# Fitting a nanobody to an acidic patch on Cmr5

Near the end of one helix of Cmr5 sits a glutamate that the starting nanobody approached from several directions: a lysine paired with its charge, aromatic rings lay against its side chain, and hydrogen bonds reached its backbone. Cmr5 is an archaeal protein associated with the CRISPR type III-B/RAMP module. All structures and binding effects described here came from prediction, and none was measured at the bench.

Target sequence: MSEIEEFVKALVKGDHKKAVEIAKAVLEESQLKDKWVELAWRGWLAGLEKLSQTSLIVSLMNGLSSEDAKRYANYLESLAQVFSSNLPDRSGFAKGFLKSWVDLLNSYAALKEDRSSQ

Starting nanobody: EVQLVESGGGLVQAGESLRLSCAASGSISDFLAVGWYRQPPGKQREGVAAIILKDSINYAESVKGRFAISKANAKNTVYLQMNSLRPEDTAVYYCKVFRGNTYYWGQGTQVTVSS

This is the structural model for those sequences.
């Protein structure tokens, strides 16, 4: 997703102002988004605005390693598969919220391995 | 301080097409999001289509496959091509942009689709 790719570029650079600006731009059009994808973006923005000092999004801004980001992504993807297969009422949450996190974490890990962006 | 002026609205028959334009007073390459909203008679304003960042395009389900949003940076203009119009598309259509942590609205253009 080009939105996640641009957001991740800002996270890898530690560019807090840009990351907040991108998340706000995405959320201005939240009526056009799946509610679970919107919830992920709202959580990311809230974490960046210091509403939760222990959130994973803050760890990414502070330079979480590619290896740790991959570990989180693998865990969340496994959880999403369990919800999609065994808990059909949770399939939207798995496909929207958890997959948004997985996509973000995998994009972060890949960009971090490429020695950051410009 | 961005000013937006919509144009291209009017009265058309069901099945016809219209193209809306939104002329912006600033460079649209600086906008993080541009979009179209509409307010049907007696209803809340609702999102129609948006371009987020460079090329992330989203549509409301009710217009997918019939409407197309685009922009022309050289003309500082955002477009909404509306094909296969239906009476339920009748609304005032607004453009909206997001820049500098602030959003701006146009004044709206009326689209009326008769059966």
């Amino acid at each position: 997703m080009s939105e996640i790719e641009e957001f991740v570029k800002a996270l890898v650079k530690g560019d807090h102002k840009k990351a907040v600006e991108i998340a706000k731009a995405v959320l201005e059009e939240s009526q056009l988004k799946d509610k679970w994808v919107e919830l992920a973006w709202r959580g990311w923005l809230a974490g960046l605005e210091k509403l939760s000092q222990t959130s994973l999004i803050v760890s990414l801004m502070n330079g979480l390693s590619s290896e740790d980001a991959k570990r989180y992504a693998n865990y969340l993807e496994s959880l999403a598969q369990v919800f999609s297969s065994n808990l059909p009422d949770r399939s939207g949450f798995a496909k929207g919220f958890l997959k948004s996190w997985v996509d973000l974490l995998n994009s972060y890990a890949a960009l971090k391995e490429d020695r950051s962006s410009q | 301080e961005v000013q937006l002026v919509e144009s291209g609205g009017g009265l058309v028959q069901a099945g016809e097409s219209l193209r809306l334009s939104c002329a912006a007073s600033g460079s649209i390459s600086d906008f993080l999001a541009v979009g179209w909203y509409r307010q049907p008679p007696g209803k809340q304003r609702e999102g129609v289509a948006a371009i987020i960042l460079k090329d992330s395009i989203n549509y409301a389900e009710s217009v997918k496959g019939r409407f197309a949003i685009s922009k022309a940076n050289a003309k500082n203009t955002v477009y909404l091509q509306m094909n296969s119009l239906r009476p339920e598309d009748t609304a005032v259509y607004y453009c909206k942009v997001f820049r500098g942590n602030t959003y701006y609205w146009g004044q709206g253009t009326q689209v009326t689709v008769s059966s």

Residues are numbered sequentially along each chain, so the nanobody does not follow a standard antibody scheme. That glutamate is the target's E28. It shares a helical stretch with E21, I22, K24, A25, V26 and E29, followed by a loop carrying Q31, L32 and K33. The N-terminal helix adds S2, E3 and E6. Each variant was compared with the working design, meaning the best one found up to that point.

## The lysine in CDR3 and the edge of CDR2

The first mutation was K96->Q in the binder's CDR3. The lysine had formed a salt bridge with target E28 and a hydrogen bond to its backbone. Predicted affinity fell sharply, and the model could no longer place the nanobody with confidence. Glutamine can donate hydrogen bonds but is shorter and neutral, so it probably could not replace an ammonium group among acidic residues.

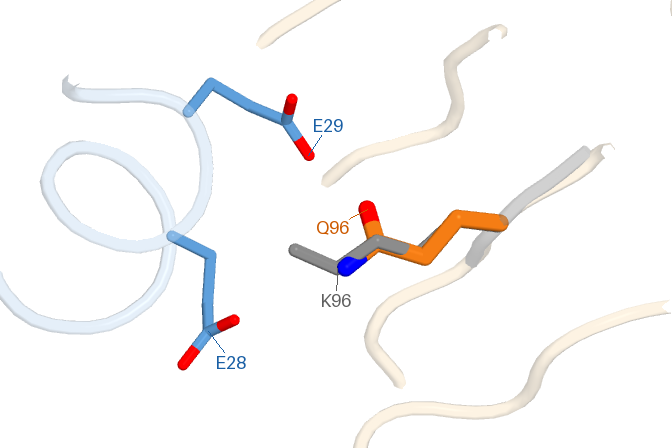
K96->Q laid onto the earlier design's pose near target E28 and E29, with the old side chain in gray, the new one in orange and target residues in blue. The close-ups each come from a single predicted structure, whose polar contacts are dashed; the text goes by what most predictions agree on, which may be fewer bonds.

In CDR2, N58->D altered an asparagine that rested against the target's L32. This was computed to be strongly unfavorable, and no reliable pose emerged. Aspartate has nearly the same shape, which points to its charge as the likely problem beside a leucine and a glutamate-rich surface.

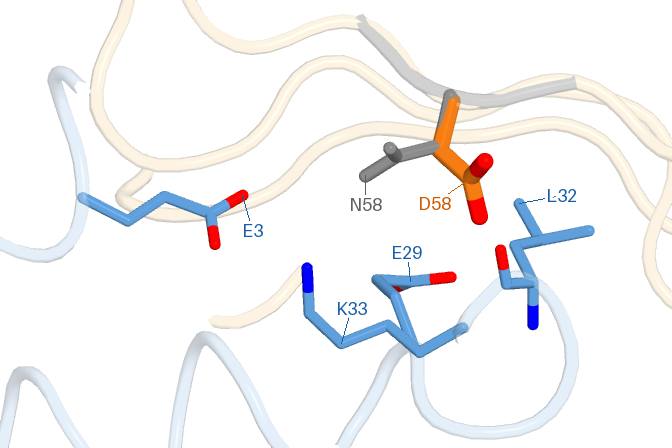
N58->D laid onto the earlier design's pose, with target E3, E29, L32 and K33.

## CDR2 between the helices

Binder L53 bridged the two helices, touching target E3, E6 and I22. With L53->M, the design was inferior by the score, and its placement became uncertain. Methionine is also hydrophobic, but its flexible, unbranched chain may have filled the space less snugly.

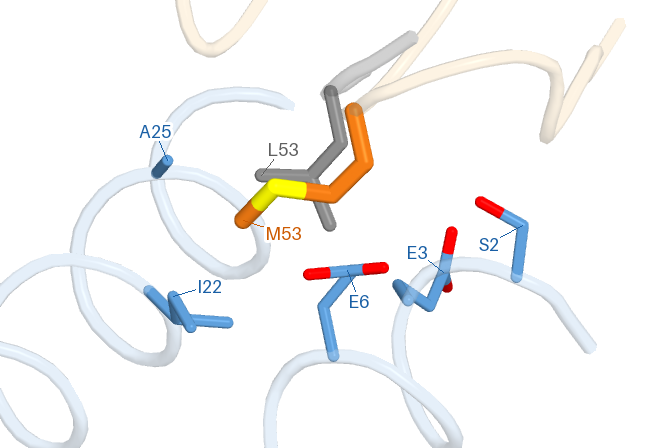
L53->M near target S2, E3, E6, I22 and A25.

L53->Y put an aromatic ring in place of the same leucine, beside target E3, E6 and I22. The variant was expected to be a much weaker binder. The model settled on no dependable arrangement, perhaps because a rigid ring was too large for a spot that suited leucine.

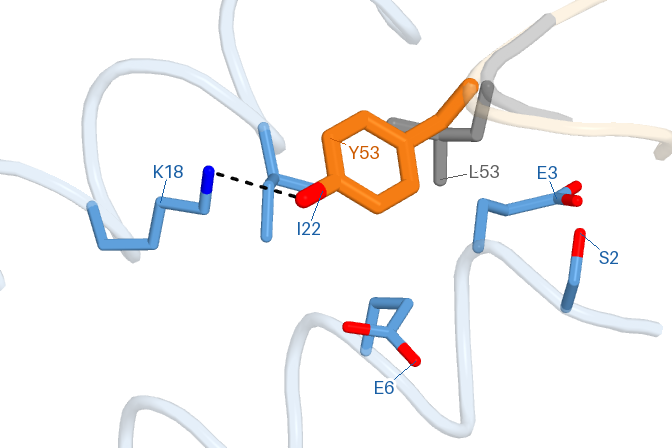
L53->Y with target S2, E3, E6, K18 and I22.

## Behind CDR1

V34->I added a carbon to a CDR1 residue that had no consistent contact with the target. Predicted affinity rose, and this variant became the working design. The isoleucine made no steady contact either, so direct contacts do not explain the gain. It may have improved packing within the nanobody and steadied the binding face.

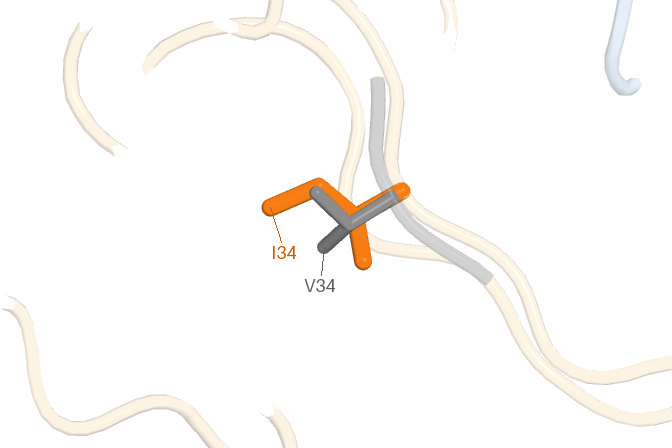
V34->I, with no target residue close enough to be drawn.

## The glutamate pair and the helix face

In the working design, binder K96 now formed salt bridges with both target E28 and E29, while still hydrogen bonding to the E28 backbone. K96->R was predicted to destabilize the complex severely, leaving the binding mode unresolved. Arginine kept the positive charge, so charge alone was evidently not enough. Together with the glutamine result, this suggested a need for lysine's particular reach and compact charged tip.

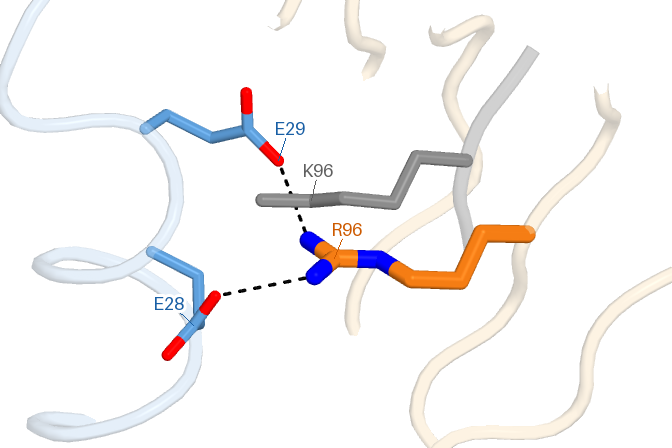
K96->R beside target E28 and E29.

Binder I52, in CDR2, lay against target V26 and the side chains of E3 and E29. The mutation I52->L proved far inferior by the score, and the nanobody lost its well-defined position. Leucine has the same atoms but branches one carbon farther from the backbone, which may have put bulk where the target left little room.

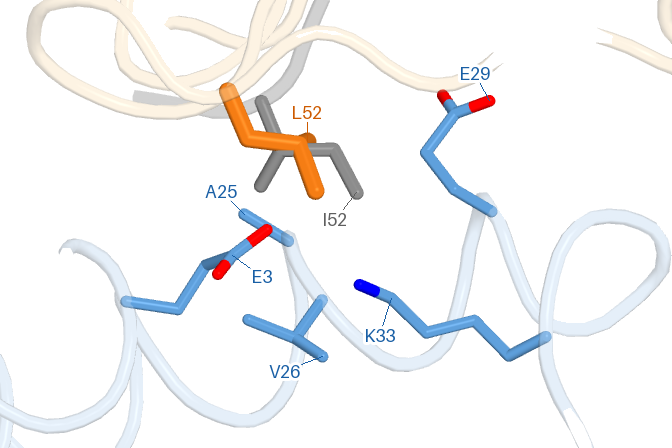
I52->L among target E3, A25, V26, E29 and K33.

F98->L replaced a CDR3 ring that lay across target K24, A25 and E28. Predicted affinity dropped steeply. Leucine touched only A25, and the losses spread: binder L32 left A25, and binder K96 lost its hydrogen bond to the E28 backbone. The broad ring seemed both to cover the helix and to help seat its neighbors.

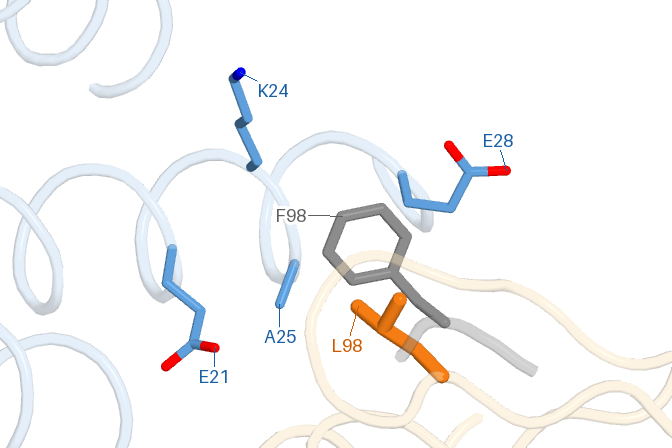
F98->L facing target E21, K24, A25 and E28.

L53->G removed the binder side chain that reached target E3, E6 and I22. The change was computed to be highly unfavorable, with no trustworthy pose. Glycine offers no hydrophobic surface and loosens the backbone. Since longer, bulkier and smaller replacements all did worse, leucine's size and shape appeared well matched to this spot.

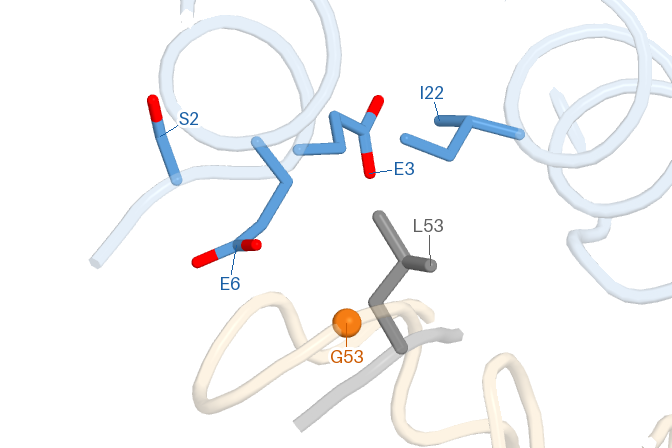
L53->G near target S2, E3, E6 and I22.

With I52->F, a phenyl ring replaced the binder isoleucine that met target E3, V26 and E29. This design was expected to be a far weaker binder, and the model could not dock it convincingly. As with leucine, bulk farther from the backbone probably crowded the helix.

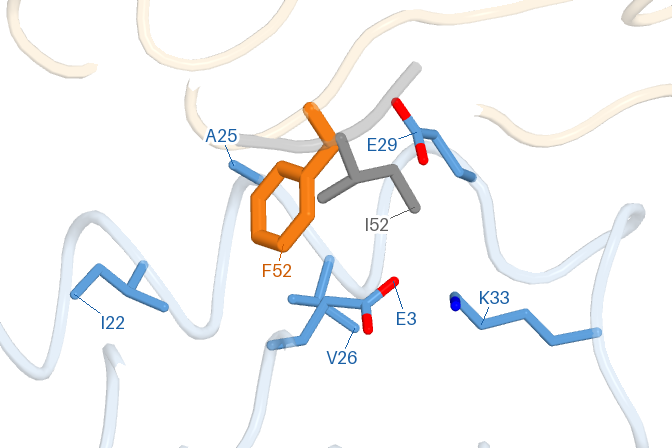
I52->F with target E3, I22, A25, V26, E29 and K33.

F98->V swapped the binder's ring over target K24, A25 and E28 for a short, branched side chain. Predicted affinity fell, though less than with leucine. Valine kept contact with A25 and E28 but did not reach K24. Neither aliphatic residue reproduced the ring's coverage, and holding on to E28 may explain why valine cost less.

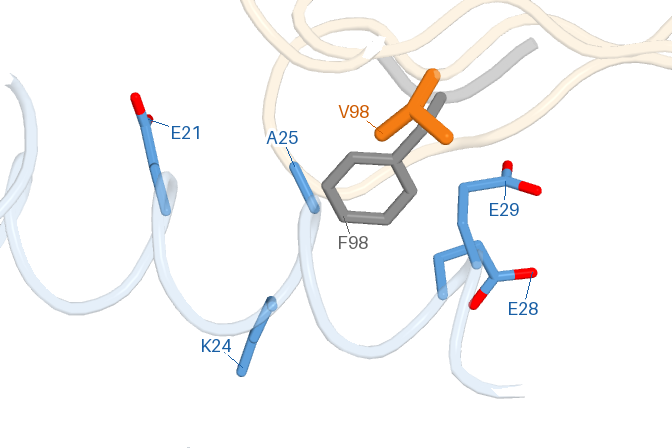
F98->V opposite target E21, K24, A25, E28 and E29.

## CDR2 around E3 and E29

Binder S56 sat against target E3 and hydrogen bonded to it. Removing its hydroxyl with S56->A was predicted to destabilize the complex. Alanine still touched E3 but could not make the side-chain hydrogen bond, the likely source of the loss. Next door, binder D55 traded its bond to target S2 for one to the backbone of M1.

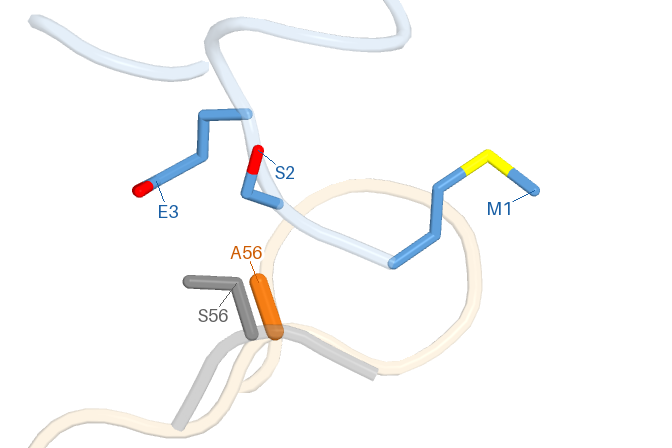
S56->A near target M1, S2 and E3.

I52->V trimmed a carbon from the binder side chain lying against target E3, V26 and E29. The result was superior by the score and became the working design, with I34 retained. Valine kept the same partners. Like isoleucine, and unlike leucine or phenylalanine, it branches at the first side-chain carbon. The site seemed to suit that compact shape, and the smaller version may have eased a tight fit.

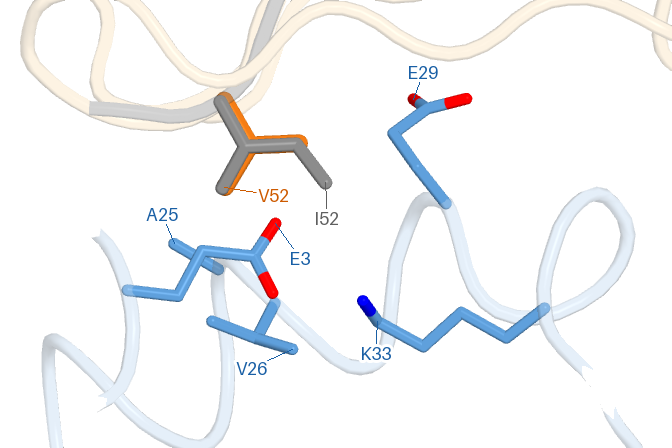
I52->V among target E3, A25, V26, E29 and K33.

A50->Y enlarged a CDR2 residue whose methyl group touched target E29. The mutation was computed to be very unfavorable, and the predicted complex became unreliable. E29 already lay close to binder Y37, V52 and K96, so there was probably no space for another ring.

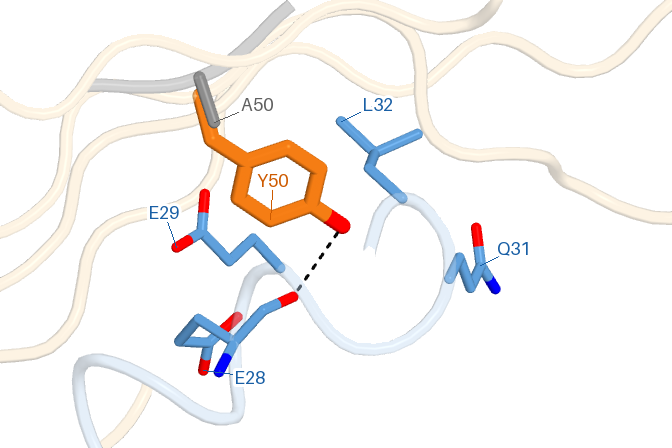
A50->Y with target E28, E29, Q31 and L32.

S56->Y replaced the binder serine that hydrogen bonded to target E3 with a much larger hydroxyl-bearing residue. Predicted affinity fell a long way, and the pose was left in doubt. Tyrosine carries its hydroxyl far from the backbone. Read alongside alanine, the result suggested that this position needed to be both small and able to hydrogen bond.

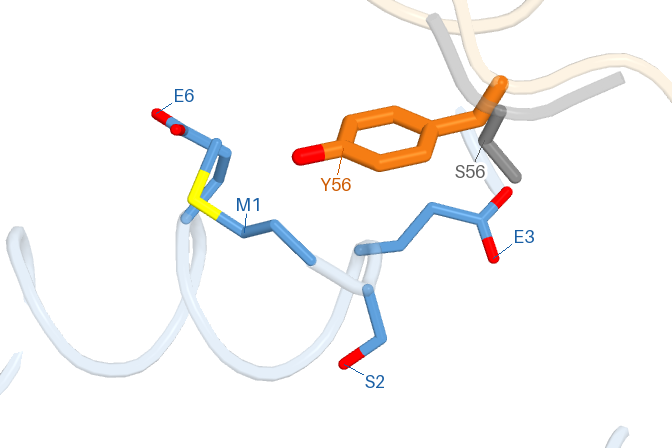
S56->Y beside target M1, S2, E3 and E6.

## CDR1 and CDR3 along the helix

The binder's own L32, in CDR1, leaned on target E21 and A25. After L32->I, the nanobody was expected to be a much weaker binder, and the model found no convincing placement. Branching closer to the backbone may have shortened its reach toward the helix or disturbed the loop. The preference ran opposite to that at binder position 52, so these isomers were not interchangeable at either site.

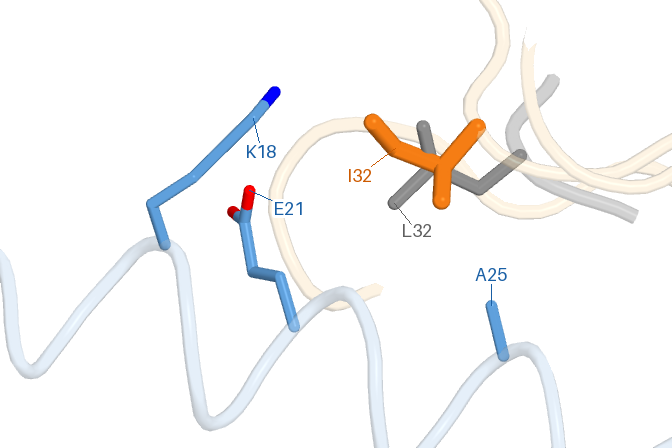
L32->I near target K18, E21 and A25.

Y103->A removed a CDR3 ring that rested on target E28. The mutation was predicted to stabilize the complex, and it joined I34 and V52 in the working design. Alanine only grazed E28, so the gain came without any new contact at this position. Removing the ring may have given E28 and binder K96 more room to settle together, though the contacts do not establish this.

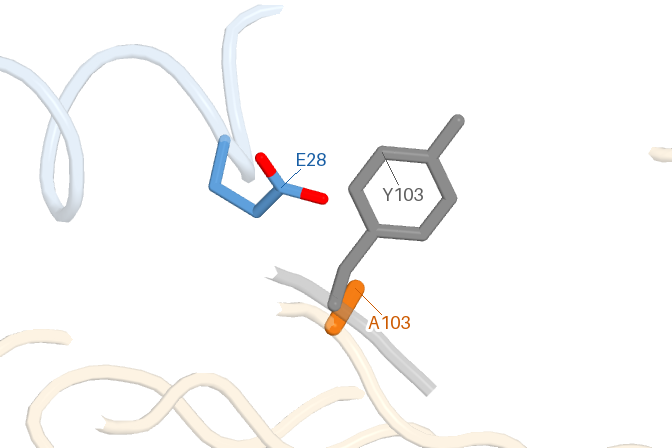
Y103->A beside target E28.

F98->Y added a hydroxyl to the binder ring spanning target K24, A25 and E28. Predicted affinity was essentially unchanged, and the working design kept phenylalanine. Tyrosine touched the same residues. Set against leucine and valine, this suggested that the aromatic surface was what mattered, with the hydroxyl adding no clear benefit.

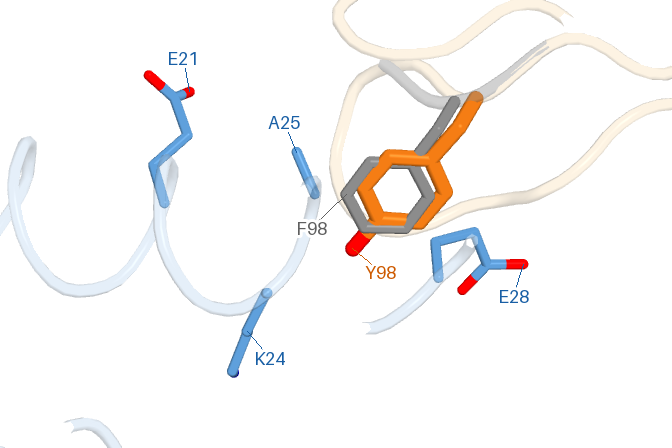
F98->Y facing target E21, K24, A25 and E28.

## The whole interface

The best design overall carried V34->I/I52->V/Y103->A. It was far superior to the starting nanobody by the score, and its interface was predicted with confidence.

Final nanobody: EVQLVESGGGLVQAGESLRLSCAASGSISDFLAIGWYRQPPGKQREGVAAIVLKDSINYAESVKGRFAISKANAKNTVYLQMNSLRPEDTAVYYCKVFRGNTAYWGQGTQVTVSS

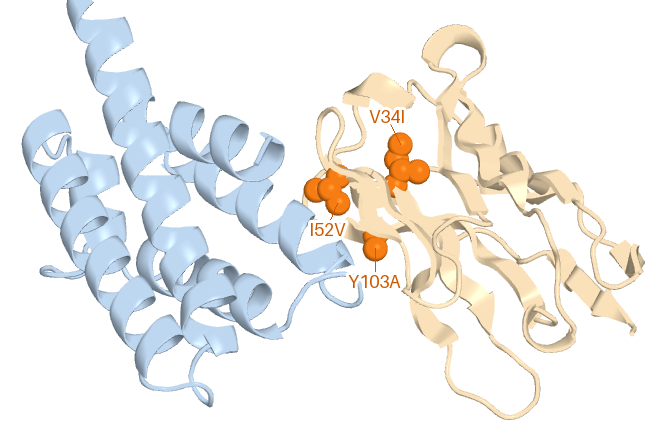
The final complex, with the target in pale blue, the binder in pale orange and the side chains changed from the start as orange spheres.

## What Cmr5 wants from a binder

The predictions favored a lysine at binder position 96 to pair with target E28 and E29, and an aromatic ring, phenylalanine or tyrosine, at 98 to cover target K24, A25 and E28. Although the site is acidic, much of the fit came from hydrophobic side chains of particular shapes. On the binder, these were leucine at 32 against target E21 and A25, alanine at 50 against E29, valine at 52 against V26, and leucine at 53 against I22 and the N-terminal helix.

Among the binder's polar positions, the model preferred serine at 56 for its hydrogen bond to target E3, and neutral asparagine at 58. The final design also kept hydrogen bonds from binder Y37 to target E28 and E29, from the G47 backbone to Q31, and from D55 to S2, but those binder positions were never varied. Isoleucine at 34 and alanine at 103 were favored despite little or no target contact.

The predictions argued against large rings at binder positions 50, 52, 53 and 56, a negative charge at 58, and stripping away the side chain at 53 or the ring at 98. Even swaps that look conservative, such as arginine for lysine at 96 or exchanging leucine and isoleucine at 32 and 52, carried large predicted costs.